Researcher: The target is a DUF3247 domain-containing protein from Xanthomonadaceae: MSRTAPRVHVDQATIERLKELQLALDAELTVELHLRDGTTRVGTLPDRPTVQQFLDPQGNEGTNGQLRIDTGDAGIHIVWLDEVERFVRLGSC

The starting design is a 63-residue minibinder: MSLEEKVYYYYENGYHYAMAFIAYFMYERGKLPSEASEEELEEARREFKEWYEEMLRRYGLLS

Predicted complex (target, then binder):
Amino acid sequence: MSRTAPRVHVDQATIERLKELQLALDAELTVELHLRDGTTRVGTLPDRPTVQQFLDPQGNEGTNGQLRIDTGDAGIHIVWLDEVERFVRLGSC
Amino acid sequence: MSLEEKVYYYYENGYHYAMAFIAYFMYERGKLPSEASEEELEEARREFKEWYEEMLRRYGLLS
């Protein structure tokens, strides 16, 4: 089953970072996500992030990951893990 | 949406108290929780507790 993403990664260092994010950003956390474009999302994570194989728009296969962040009244946002520059844990309750 | 409407939305939809506090803090102080000292956060928690309980009383949600 092929999934699509705007970007995919094949280099081991990036894939390892995506997996590290997946483990660190577990379900039920409340976090500040600081994105590479300067955007900040503050909310809770309803599910564990996923790391999977995708096809990019050019048909190249590689790895990326997604998370859902529930920002309350601003809704649920899908964030690609390669867009996360850093995060701050604010609590689990 | 007003702060009260936002916090009531969080209450009504079962959000954790911490999320409601974070929304209050960001609205009232105009900055991220990570930008605050522990002292500032603790002061804000005391303020929020009183504000939140008063809001719930006005809505008939505290006995």

Where do they meet?

Modeller: On the target's strands and adjoining loops. The binder's first helix and the following loop face the acidic stretch from target D70 to D73. Its second helix lies across target T30, V42, G43 and L90, and the next loop reaches target E32. All structures and binding outcomes here are computed predictions, not measurements.

Researcher: Binder K6 forms a salt bridge with target D73. What does K6S do?

Modeller: Predicted binding is reduced, and the variant cannot be placed reliably on the target. Serine is short and uncharged, so losing the salt bridge is the likely cause.

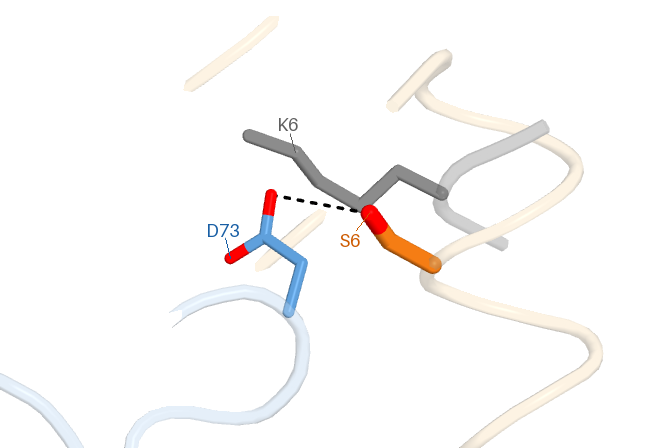
K6S beside target D73, with the old side chain gray, the new one orange and target residues blue. Here and below, any dashes link polar atoms that lie close in one sampled model; some don't hold up in repeat predictions, and the text doesn't count them.

Researcher: Binder M26 rests against target V42, and binder L32 against target E32 and T40. What about M26I+L32R?

Modeller: The pair reduces predicted binding and leaves the binder's position uncertain. Isoleucine may lack methionine's reach, or arginine may fit poorly; the two effects cannot be separated.

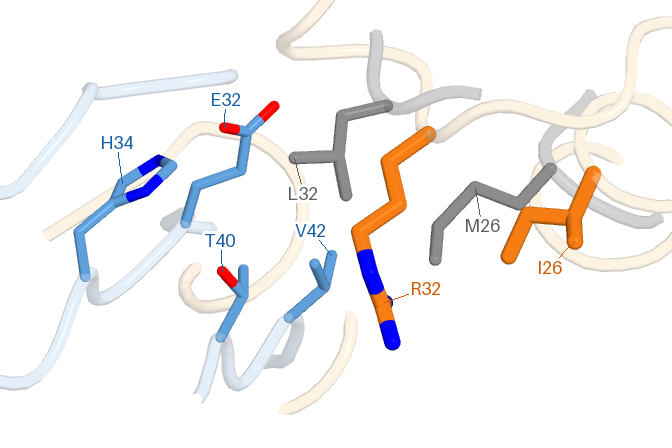
M26I+L32R overlaid on the earlier pose, with target E32, H34, T40 and V42.

Researcher: Binder Y15, in a loop, hydrogen-bonds to target D70 and lies against D70 and G72. How does Y15M fare?

Modeller: Predicted binding is reduced, with no dependable arrangement of the complex. Methionine has neither the ring nor the hydroxyl, so it probably cannot hold D70 as tyrosine does.

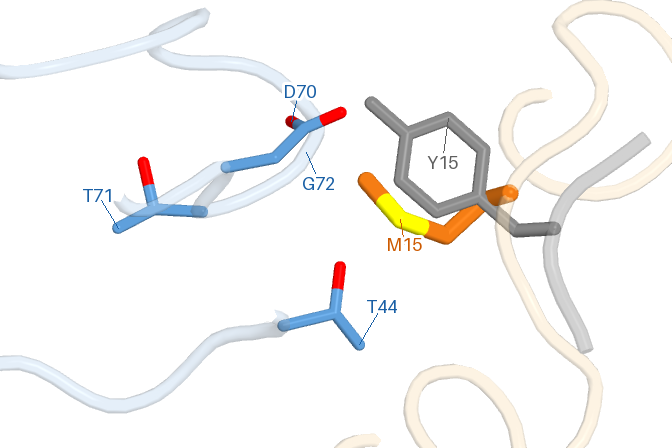
Y15M near target T44, D70, T71 and G72.

Researcher: Binder loop residue S34 hydrogen-bonds to target E32 through backbone and side chain, and touches target V88. And S34R?

Modeller: It reduces predicted binding, and no clear binding mode emerges. Arginine could pair with glutamate in principle, but this spot may need serine's small size and close hydrogen bond.

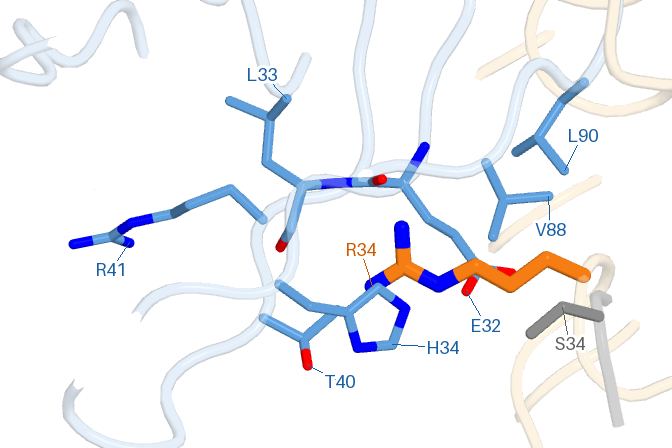
S34R overlaid on the earlier pose, near target E32, H34 and V88.

Researcher: Binder Y10 touches target G72 and hydrogen-bonds to D73, while binder H16 touches target C93. What comes of Y10H+H16R?

Modeller: Predicted binding is reduced, so the starting design remains the incumbent. The new contacts are uncertain. The shorter histidine may miss D73, though either replacement could be responsible.

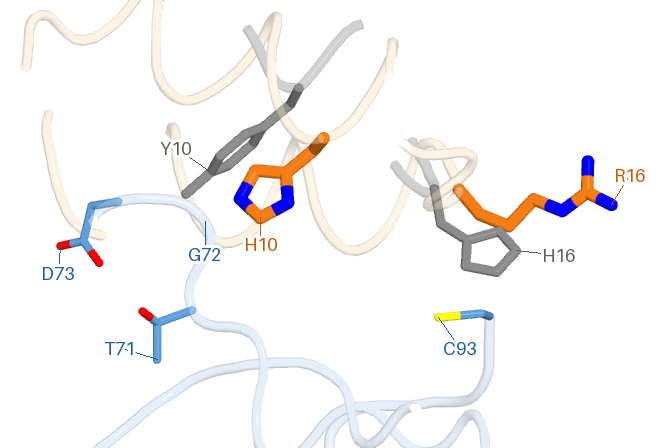
Y10H+H16R with target T71, G72, D73 and C93.

Researcher: Binder A18, on the second helix, only grazes target C93, and binder L32 meets target E32 and T40. What does A18L+L32I give?

Modeller: Predicted binding is improved, making this the incumbent. L18 sits against target T30 and G91, while I32 retains only E32. Binder Y10 gains a hydrogen bond to the backbone of target D73, and binder M19 loses touch with target T71. Leucine plausibly fills space that alanine leaves empty, but neither replacement can take sole credit.

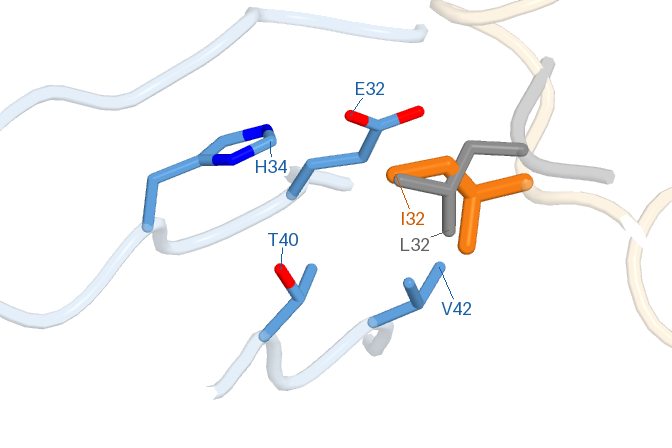
L32I beside target E32, H34, T40 and V42.

Researcher: In this incumbent, binder H16 contacts target C93 and binder I22 contacts target L90. What about H16N+I22R?

Modeller: Predicted binding is greatly reduced, and the binder finds no convincing placement. I suspect the charged arginine against nonpolar L90, although the asparagine may contribute.

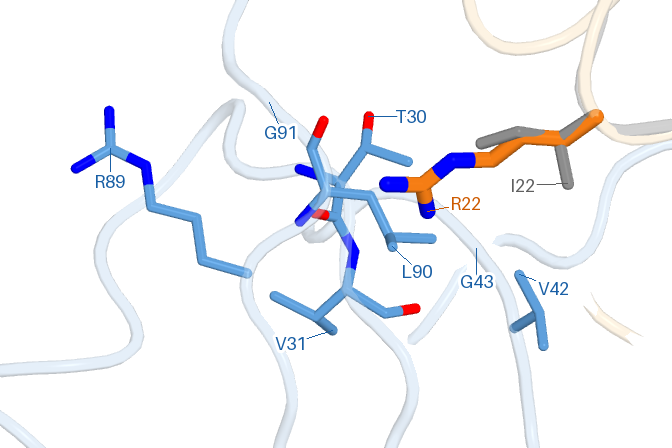
I22R overlaid on the earlier pose, near target T30, V42 and L90.

Researcher: Y15R+M26K changes the binder's tyrosine at target D70 and G72 and its methionine at target V42. What happens?

Modeller: There is a large reduction in predicted binding, with no trustworthy contacts to inspect. Arginine may not reproduce tyrosine's fit despite complementing D70's charge, and lysine brings a charge to a nonpolar contact. Either could matter.

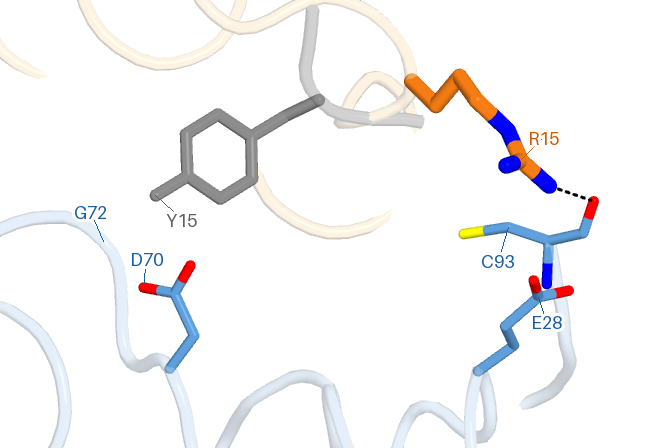
Y15R with target E28, D70, G72 and C93.

Researcher: And K6N+I22V, at the binder's salt bridge to target D73 and its contact with target L90?

Modeller: Predicted binding is sharply reduced. V22 still meets L90, but N6 only brushes target G72 and D73. Binder Y9 loses its contact with D73, and binder Y10 trades its hydrogen bonding with D73 for the backbone of G72. Together with K6S, this suggests that lysine anchors the first helix, though the valine's effect is not isolated.

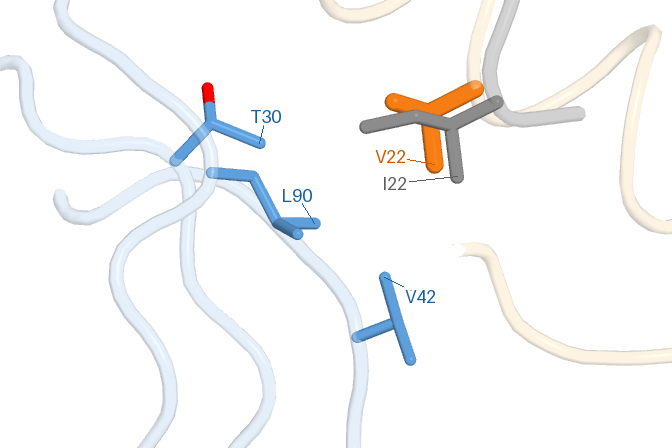
I22V near target T30, V42 and L90.

Researcher: Binder H16 lies in a loop against target C93. What does H16D do?

Modeller: It improves predicted binding and is carried into the new incumbent. D16 still touches C93, so the contacts do not explain the gain.

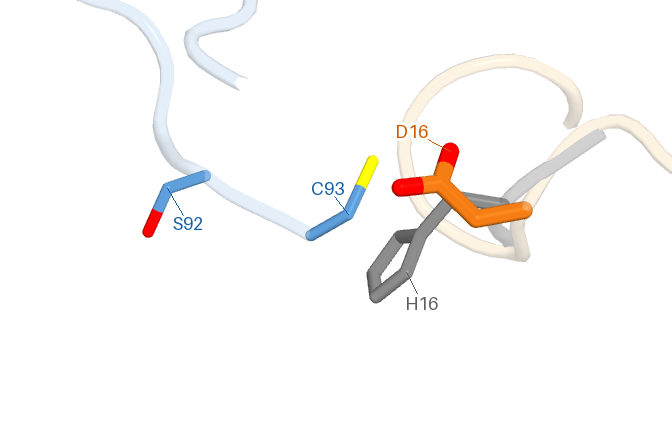
H16D beside target S92 and C93.

Researcher: Binder Y9, on the first helix, leans on target D73. How about Y9W?

Modeller: Predicted binding is improved, and this variant becomes the incumbent. W9 covers target G72 as well as D73. Glycine leaves its backbone exposed, which probably suits tryptophan's broader, flat ring.

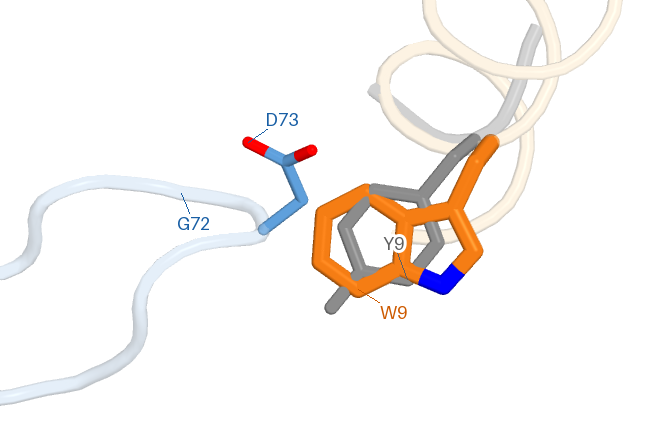
Y9W beside target G72 and D73.

Researcher: Binder L18 contacts target T30 and G91. What follows from L18H?

Modeller: Predicted binding is greatly reduced, and the docking becomes uncertain. A polar, rigid imidazole seems a poor substitute for leucine's nonpolar packing here.

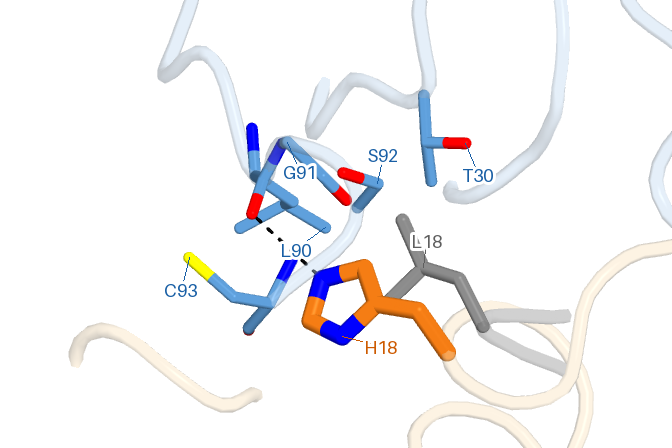
L18H near target T30, L90, G91 and C93.

Researcher: Binder W9 covers target G72 and D73, and binder P33 touches target L90. What about W9E+P33L?

Modeller: Together they strongly reduce predicted binding, leaving no reliable complex. Glutamate removes the ring and may repel D73, while leucine may loosen the loop that proline stiffens. Their shares are unknown.

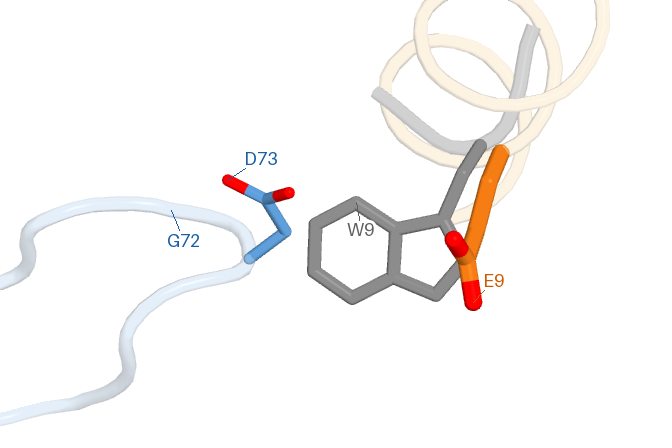
W9E overlaid on the earlier pose, with target G72 and D73.

Researcher: And P33E alone, at that same contact with target L90?

Modeller: Predicted binding is much reduced, and the binder's placement is unresolved. Both variants at this position remove proline, so its restraint on the loop may matter. A charge beside L90 is probably unhelpful too.

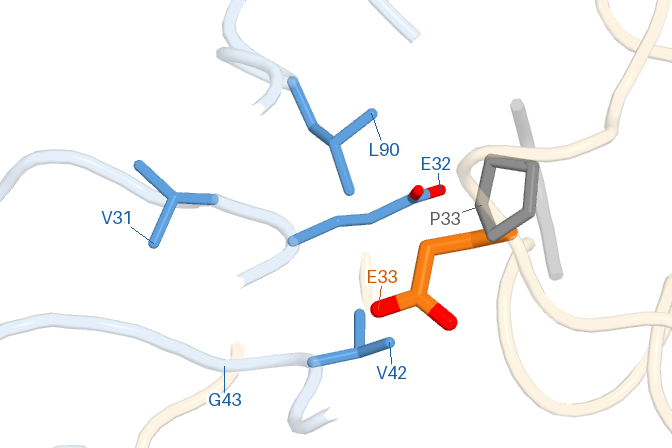
P33E overlaid on the earlier pose, near target E32, V42 and L90.

Researcher: Binder M26 reaches from the second helix to target V42. What does M26D do?

Modeller: It greatly reduces predicted binding, with no settled pose. Aspartate is short and charged. A need for a long, nonpolar side chain would fit this result and the variants containing isoleucine or lysine here.

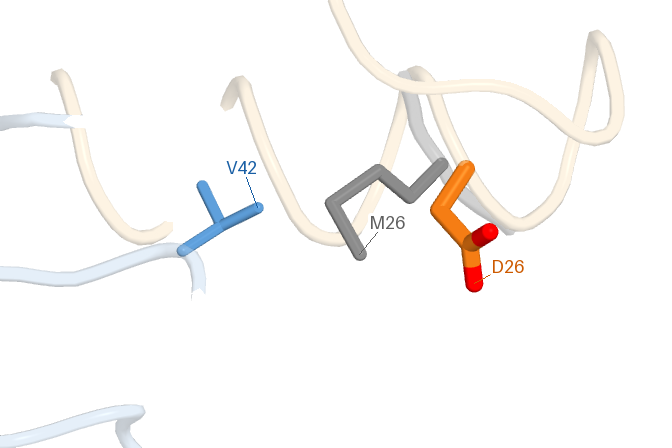
M26D overlaid on the earlier pose, beside target V42.

Researcher: Binder Y15 still hydrogen-bonds to target D70 and touches G72. How does Y15I compare?

Modeller: Predicted binding is steeply reduced, and the new contacts cannot be assigned. Branched isoleucine offers neither a flat face nor a side-chain hydrogen bond, which probably accounts for the loss.

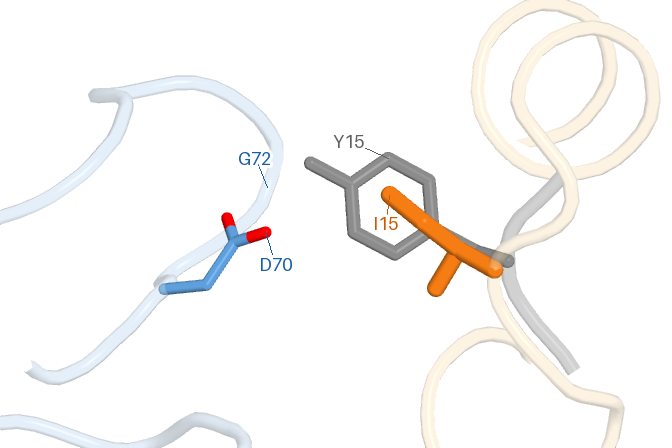
Y15I with target D70 and G72.

Researcher: What about Y15F, which keeps the ring that meets target D70 and G72 but drops the hydroxyl?

Modeller: Predicted binding is greatly reduced here too, without a well-defined complex. Since only the hydroxyl differs, its bond to D70 looks important, consistent with every other variant at this position.

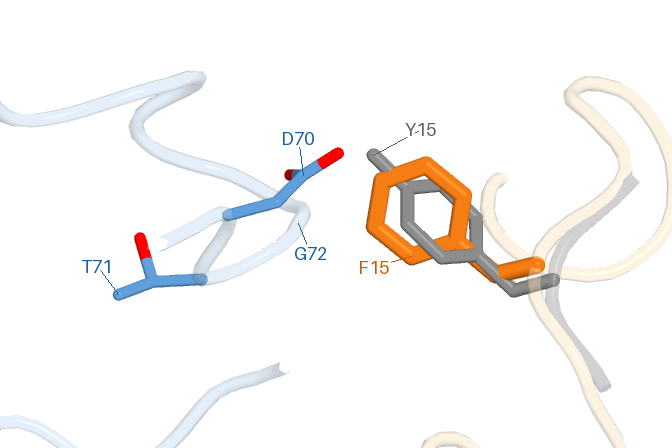
Y15F with target D70, T71 and G72.

Researcher: Binder F21, on the second helix, rests against target C93. What does F21M give?

Modeller: A large reduction in predicted binding. M21 makes no consistent contact with the target, and binder R45, on the third helix, also loses C93. The ring may hold the target's terminal residue where R45 can reach it.

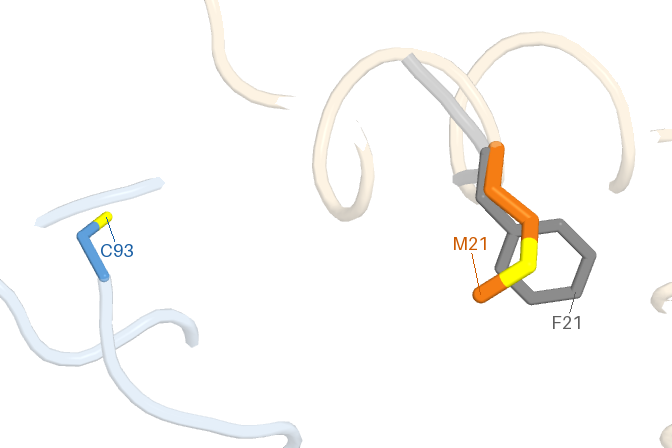
F21M beside target C93.

Researcher: Which design is best overall?

Modeller: The incumbent carrying Y9W+H16D+A18L+L32I. Its predicted binding is greatly improved over the start, and its interface is modelled with confidence. Its sequence is: MSLEEKVYWYYENGYDYLMAFIAYFMYERGKIPSEASEEELEEARREFKEWYEEMLRRYGLLS

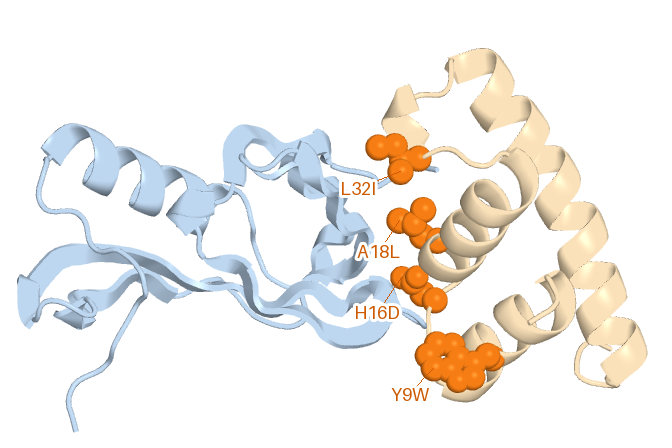
The final complex, with the target pale blue, the binder pale orange and side chains that differ from the start as orange spheres.

Researcher: What does this target want from a binder?

Modeller: Along target D70 to D73, the predictions favor a positive lysine at binder position 6, a broad tryptophan ring at 9 and a hydrogen-bonding tyrosine at 15. Binder Y10 also bonds to D73, though its importance is not isolated.

Across target T30, V42, L90, G91 and C93, they favor a nonpolar face on the second helix: leucine at 18, phenylalanine at 21, methionine at 26 and probably isoleucine at 22. In the following binder loop, they favor rigid P33 against target L90 and small, hydrogen-bonding S34 at target E32. Aspartate is preferred to histidine at binder position 16 for unclear reasons, and binder I32 is supported only alongside L18.

The predictions argue against removing the lysine's charge or Y15's hydroxyl, putting polar or charged side chains at the nonpolar contacts, and assuming that arginine helps simply because an acidic target residue is nearby.